Researcher: The target is an ArsR family transcriptional regulator from the TACK group.

Target sequence: METSERLMISNELILEEEDKAFKIIQALSSETSFRILKLLANESLDVSTIAKRLGVSEPYVSEEIKTFEKLDLIKVTYVPGKRGIKKVCELKMYKIIIYLKKDIEKV

Starting minibinder sequence: QEEKLTEEEKQEIANIFENPEKYTNEEILDKAAEYSDAVREYLDKAEDNEEYEEILAKNFDKYPEVFKEMLKIINQ

Predicted structure:
Amino acid sequence: METSERLMISNELILEEEDKAFKIIQALSSETSFRILKLLANESLDVSTIAKRLGVSEPYVSEEIKTFEKLDLIKVTYVPGKRGIKKVCELKMYKIIIYLKKDIEKV
Amino acid sequence: QEEKLTEEEKQEIANIFENPEKYTNEEILDKAAEYSDAVREYLDKAEDNEEYEEILAKNFDKYPEVFKEMLKIINQ
């Protein structure tokens, strides 16, 4: 039982620190950024495929992916492709919880 | 990219990718394990630059076993 409860937290991102919460909000603020993450919720995709699906440029997707990786929202895996390397993206978390007010109980 | 990589680490990894024939497989894999962030940074350059994309393609064509093993190391 204890092992199962610890694993539950690995797919949820709980944001209590204002600086990280703000960076996450900024990263999700564009429709394209949000759609990238929603696309990855269903499958792991490489940068080229994401760009093709959304009708945006690969450099644009690549920059968003770098941001998501820095924020620990996705995992990136480098695999061999037809030519060179594919950068395969996978969603790391399914839920983001942001507390605007700390959960402090008064005595 | 974070500022934690020195220019020396970045250059050493670049030398491996650009002149792989000058290194043994063991040297390539040891450096990739030691400077895995520099490896990832180099691989990311290929997304925006055809020259780097061609370097990577040539390496995987000519040295597939060591460069595939390098990917396993950085993906851990």

Modeller: Every structure and outcome here is a computed prediction, not a measurement.

Researcher: If we swap in L to V at position 43 and E to Q at position 47, does the binder hold on any differently?

Modeller: Yes, its predicted hold weakens. In the binder's third helix, V43 still touches target Y78 and adds I85, but Q47 loses a hydrogen bond to target S62 and a salt bridge to K87. Losing the charge may be the cost, though neither replacement is isolated. The starting sequence remains the working design.

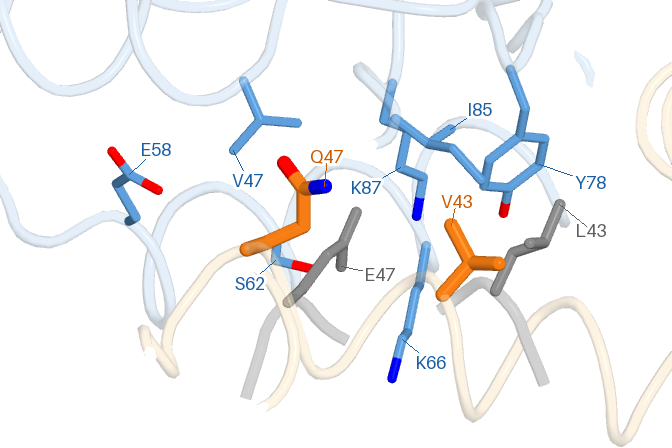
L to V at position 43 and E to Q at position 47 near target S62, Y78 and K87, with old side chains gray, new ones orange and target residues blue. The close-ups each come from a single predicted structure, whose polar contacts are dashed; only those that persist from model to model count as bonds in the text.

Researcher: Would you expect N to M at position 75 to help engagement?

Modeller: No, it should hinder it severely. N75, in the fifth helix, lies against target T77 and Y78 and hydrogen-bonds to the Y78 backbone. Methionine lacks the amide for that bond, a possible cause, though this design cannot be placed reliably.

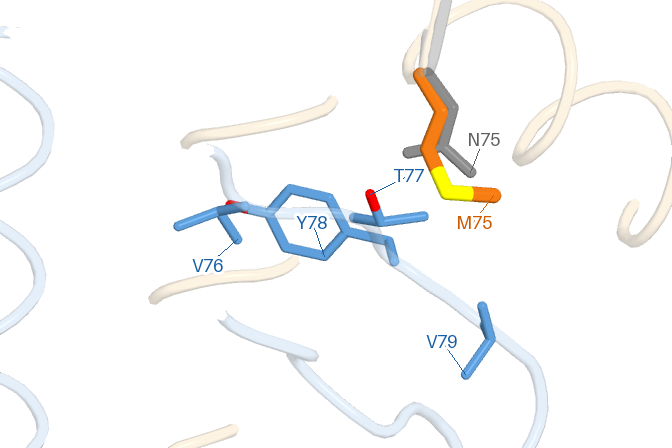
N to M at position 75, overlaid on the earlier pose beside target T77 and Y78.

Researcher: Would E to D at position 47 make binding weaker or stronger?

Modeller: Stronger, the prediction says. Aspartate keeps the hydrogen bond to target S62 and the salt bridge to K87, and now nestles against S62. The shorter acid apparently fits this polar spot better. This becomes the working design.

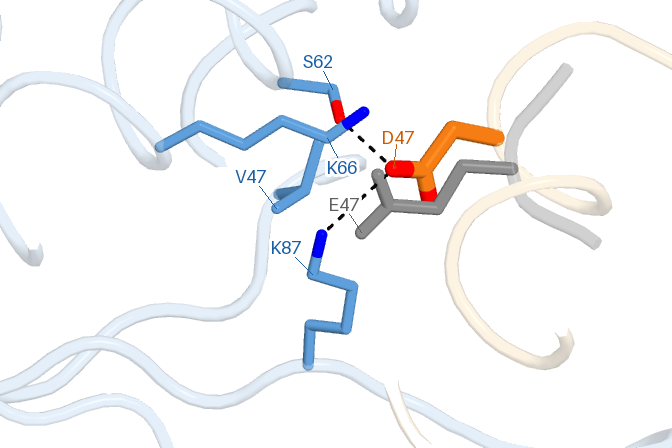
E to D at position 47, with target S62 and K87.

Researcher: Does A to I at position 14 weaken the interaction?

Modeller: Yes, a large loss is predicted. A14, in the first helix, has no consistent contact with the target, and the variant's placement is uncertain, so contacts don't explain it. The extra bulk might disturb the binder's own fold.

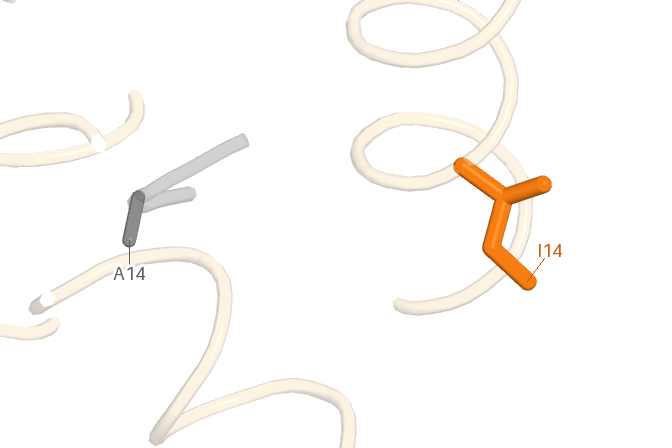
A to I at position 14, overlaid on the earlier pose, with no target residue nearby.

Researcher: Should a design with D to H at position 47 and E to Q at position 53 bind worse, or is it one to keep?

Modeller: It is predicted to bind better, and becomes the working design. H47 trades aspartate's polar bonds for contact with target V47, I85, K86 and K87. In the fourth helix, Q53 hydrogen-bonds to the target's I85 backbone, where glutamate had no lasting partner. Binder R40 also gains a hydrogen bond to the target's V76 backbone, while binder D48 bonds to target S62 and pairs with K66. Either replacement could be responsible.

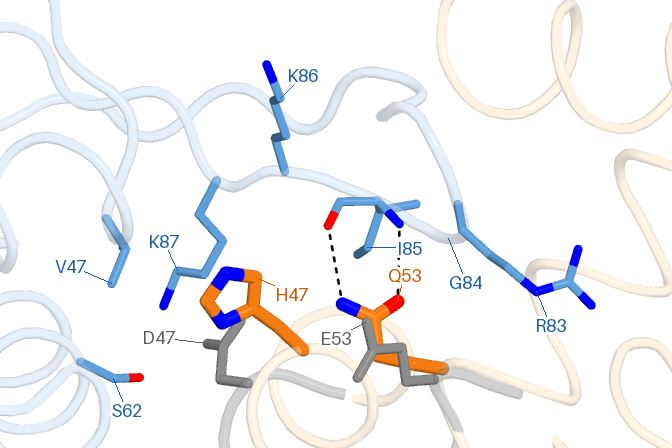
D to H at position 47 and E to Q at position 53 near target V47, I85 and K87, with the old binder overlaid on the new pose.

Researcher: Does the hold change with A to N at position 57?

Modeller: Not really; the predicted hold is similar. This fourth-helix position still touches target R83 and adds a hydrogen bond to the G84 backbone. Meanwhile, binder R40 loses its links to target E69 and V76, and binder H47 leaves target K86, perhaps offsetting the gain. A57 stays.

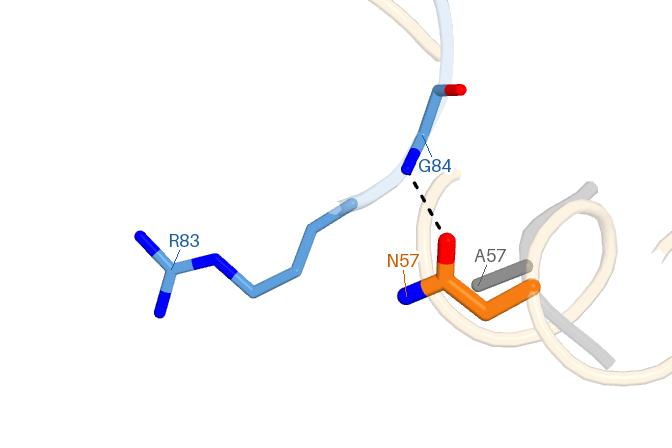
A to N at position 57, with target R83 and G84.

Researcher: Would you expect D to E at position 48 to help?

Modeller: No, modelled engagement seems unaffected. The longer acid on the third helix keeps the salt bridge to target K66, but loses the S62 hydrogen bond and approaches the similarly charged E63. Binder D44 gains contact with target Y78, while R40 loses the same links again. The replacement is not kept.

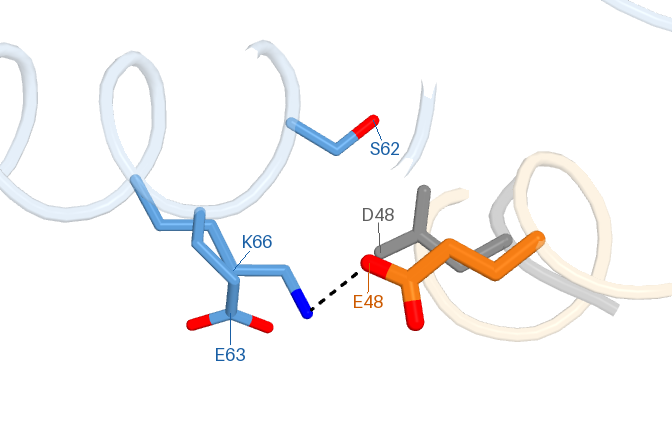
D to E at position 48, with target S62, E63 and K66.

Researcher: Is binding weaker or stronger with D to L at position 44?

Modeller: It is predicted to be far weaker. D44, in the third helix, forms salt bridges with target K66 and K87. No dependable arrangement emerges with leucine, plausibly because a hydrocarbon side chain cannot balance those positive charges.

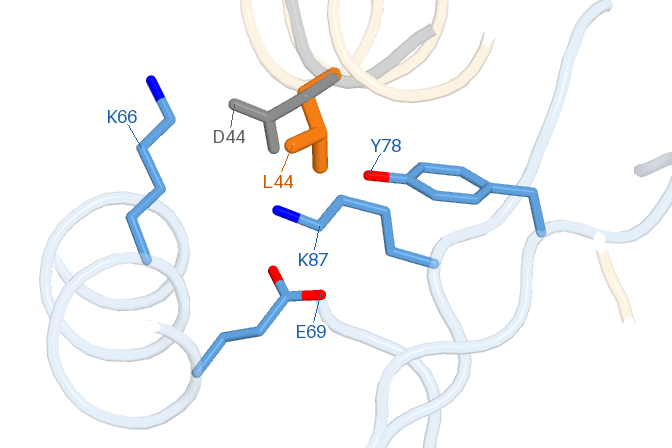
D to L at position 44, overlaid on the earlier pose near target K66, Y78 and K87.

Researcher: Does D to S at position 48 weaken the interaction?

Modeller: No, the computed interaction is essentially unaffected. Serine gives up the bonds to target S62 and K66 and rests against P59, while binder D44 settles against target Y78 and K87. That suggests the charge at 48 is dispensable. The working design is unchanged.

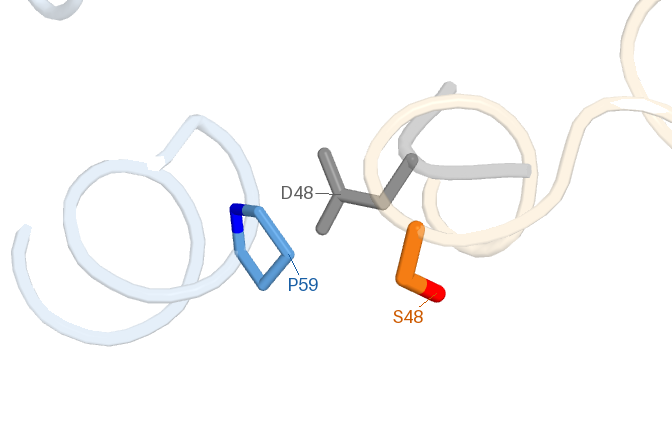
D to S at position 48 beside target P59, with the old binder overlaid on the new pose.

Researcher: Should L to H at position 43 bind worse than the working design?

Modeller: No, predicted binding is about the same. Histidine touches target Y78 and I85 as leucine does, so its ring seems an adequate substitute on this surface. L43 stays.

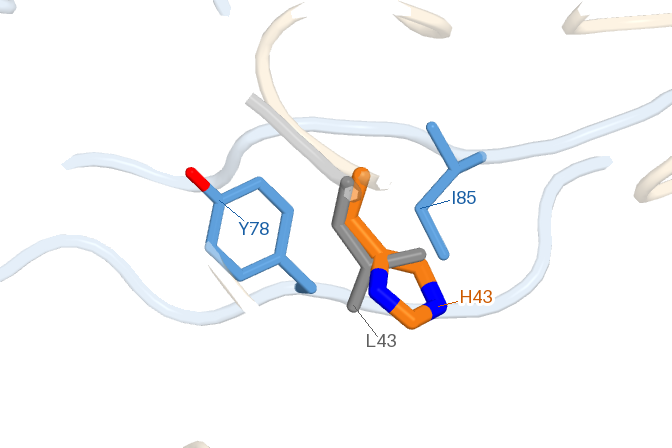
L to H at position 43, with target Y78 and I85.

Researcher: If we swap in D to F at position 48, does the binder hold on differently?

Modeller: Yes, it is predicted to hold on better. Phenylalanine exchanges the bonds to target S62 and K66 for contact with P59 and E63. An uncharged ring can cover proline and glutamate's carbon chain without repulsion, and offers more surface than serine, which may explain the gain. Binder H47 also shifts from target I85 and K86 toward E58. This is now the working design.

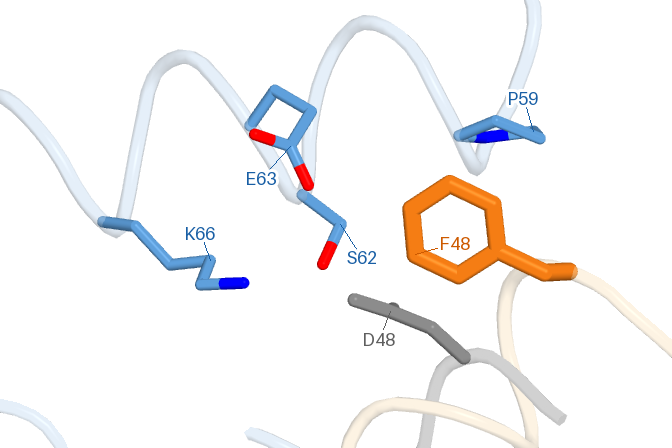
D to F at position 48, with target P59 and E63.

Researcher: Would H to S at position 47 help the binder engage?

Modeller: No, it is expected to hinder engagement. H47 now touches target V47, E58, S62 and K87, hydrogen-bonding to S62. Serine only grazes E58 and seems too small to fill the site. Binder F48 also loses target E63.

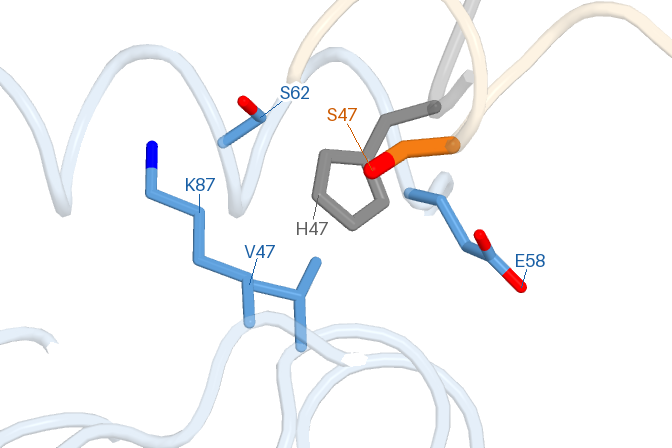
H to S at position 47, with target V47, E58, S62 and K87.

Researcher: Would L to G at position 43 with L to R at position 71 bind weaker or stronger?

Modeller: Much weaker, by prediction. Both leucines cover target Y78 and I85, and L71, in the fifth helix, also meets V79 and P80. The variant has no trustworthy placement. Glycine removes a side chain and can loosen a helix, while arginine brings charge to a largely nonpolar patch; either could do the damage.

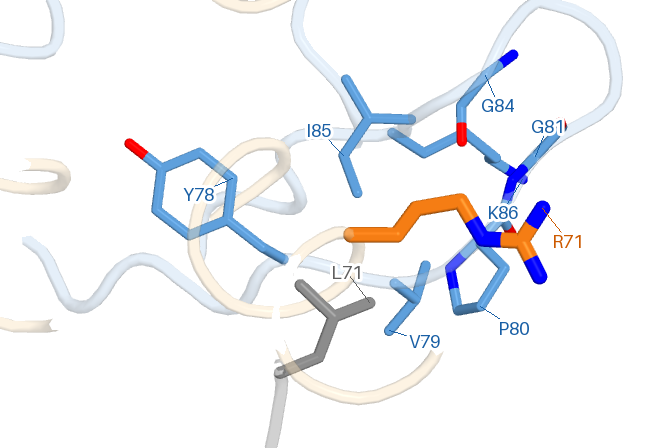
L to R at position 71, overlaid on the earlier pose near target Y78, V79, P80 and I85.

Researcher: Do K to V at position 68 and L to M at position 71 weaken the interaction?

Modeller: Yes, the modelled interaction weakens sharply. Valine loses the contact binder K68 makes with target P80, and methionine merely brushes target Y78, P80 and I85. This patch seems to need a close fit as well as nonpolar character, though the two effects cannot be separated.

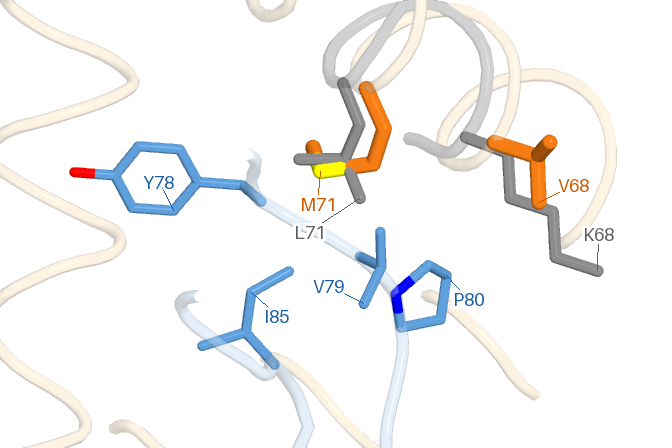
K to V at position 68 and L to M at position 71, with target Y78, P80 and I85.

Researcher: In deciding what to keep, should we expect worse binding from K to N at position 22?

Modeller: No, expect about the same. Neither residue makes lasting contact with the target from this binder loop. K22 stays.

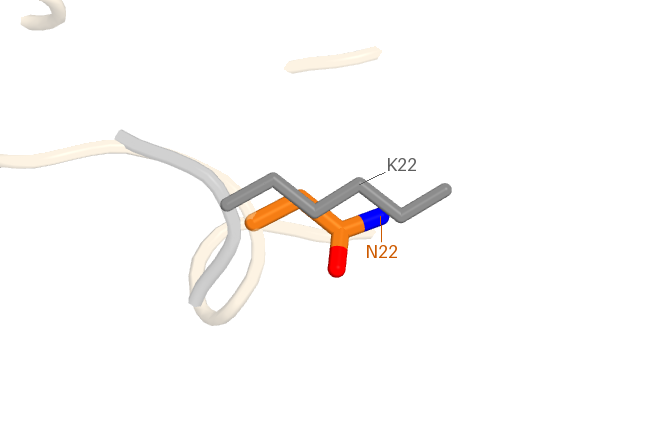
K to N at position 22, with no target residue nearby.

Researcher: Does the hold change with F to R at position 48 and A to I at position 57?

Modeller: Yes, the predicted hold is far poorer. R48 leaves target P59 and E63 for S62, bringing its positive charge near K66. I57 presses on target R83 and G84, where alanine only skims G84, and binder D44 loses its hydrogen bond to target Y78. Repulsion and the missing ring are plausible causes, but isoleucine may contribute.

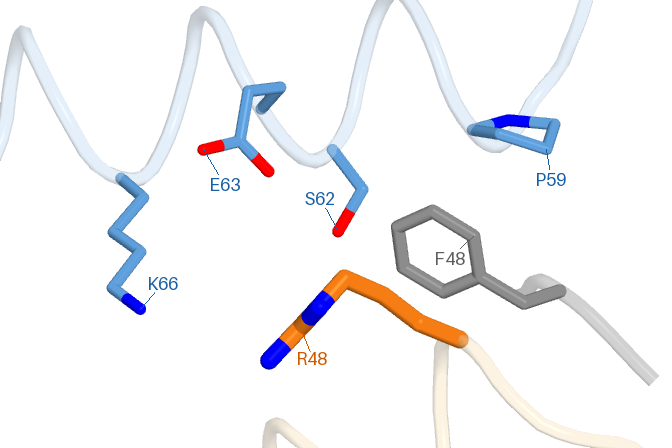
F to R at position 48, with target P59, S62, E63 and K66.

Researcher: Would you expect R to K at position 40 to help?

Modeller: No, computed engagement seems unaffected. Lysine keeps this third-helix position against target Y78 but drops the salt bridge to E69, suggesting that the bridge adds little. R40 stays.

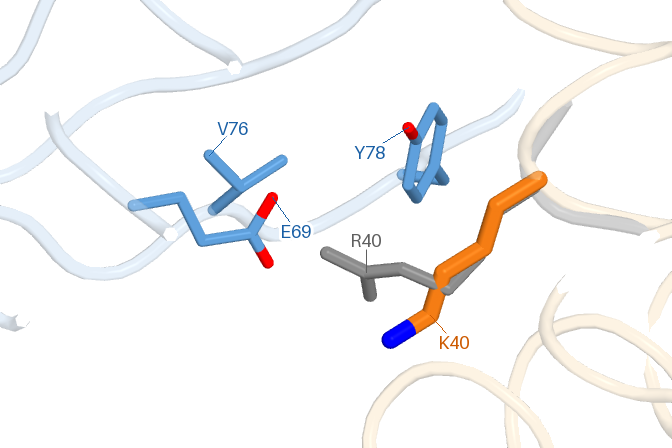
R to K at position 40, with target E69 and Y78.

Researcher: Would H to I at position 47 give weaker or stronger binding?

Modeller: Weaker, the prediction suggests. Isoleucine retains target V47 and K87 but loses E58 and S62, including the hydrogen bond. Taken with serine's result, this implies the site favors both reach and polarity.

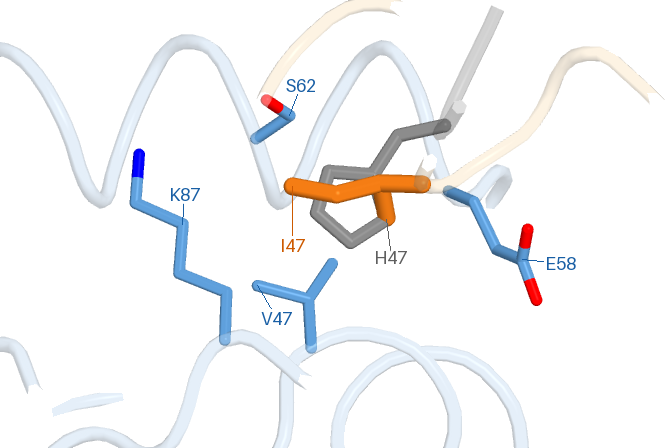
H to I at position 47, with target V47, E58, S62 and K87.

Researcher: Do Q to M at position 53 and N to S at position 75 weaken the interaction?

Modeller: Yes, the predicted weakening is large. M53 still touches target R83 but lacks the hydrogen bond Q53 now makes to it. S75 preserves the contact with target T77 and the bond to the Y78 backbone. Binder E50 gains a salt bridge to target R83, while binder L43 and D44 lose some packing. These losses may matter, but neither replacement can be singled out.

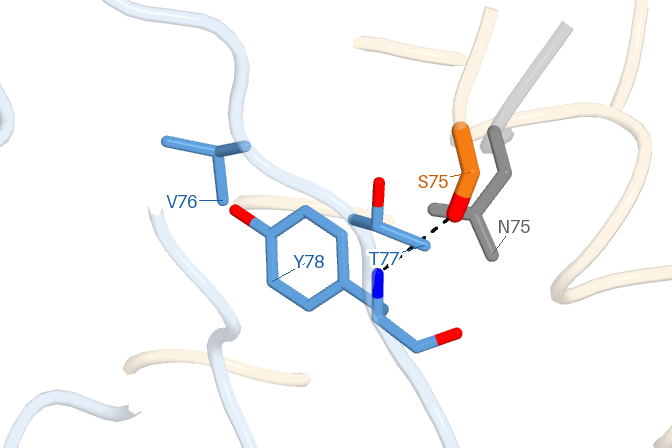
N to S at position 75, with target V76, T77 and Y78.

Researcher: Which design comes out best overall?

Modeller: The one carrying E to H at position 47, D to F at position 48 and E to Q at position 53. It is predicted to bind far better than the start, with a confidently modelled interface.

Final sequence: QEEKLTEEEKQEIANIFENPEKYTNEEILDKAAEYSDAVREYLDKAHFNEEYQEILAKNFDKYPEVFKEMLKIINQ

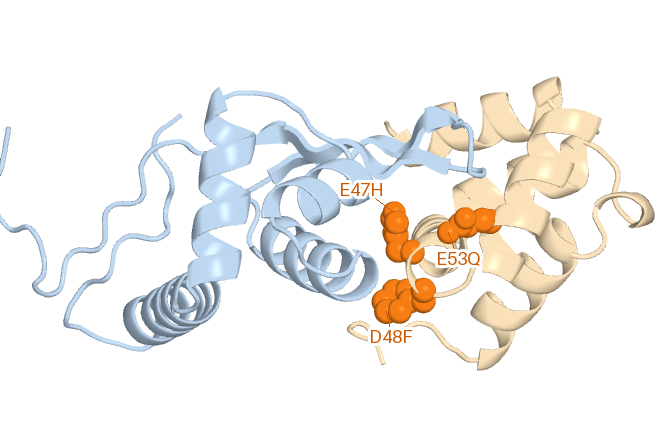
The final complex, with the target pale blue, the binder pale orange and side chains that differ from the start as orange spheres.

Researcher: What does this target want from a binder?

Modeller: The predictions favor close, largely nonpolar cover over target Y78, P80 and I85, supplied by binder L71 with L43, L56, F60 and I74. Around that patch, they favor an acid at 44 facing target K87, histidine at 47 reaching target S62, and an aromatic ring at 48 against target P59 and E63. Amides at 53 and 75 supply hydrogen bonds to target R83 and the Y78 backbone, although Q53's contribution is never isolated. Position 40 tolerates lysine, and 43 histidine.

They disfavor leucine at 44, serine or isoleucine at 47, methionine at 75 and, away from the interface, isoleucine at 14. Paired replacements also caution against a positive charge at 48 and against disturbing L71.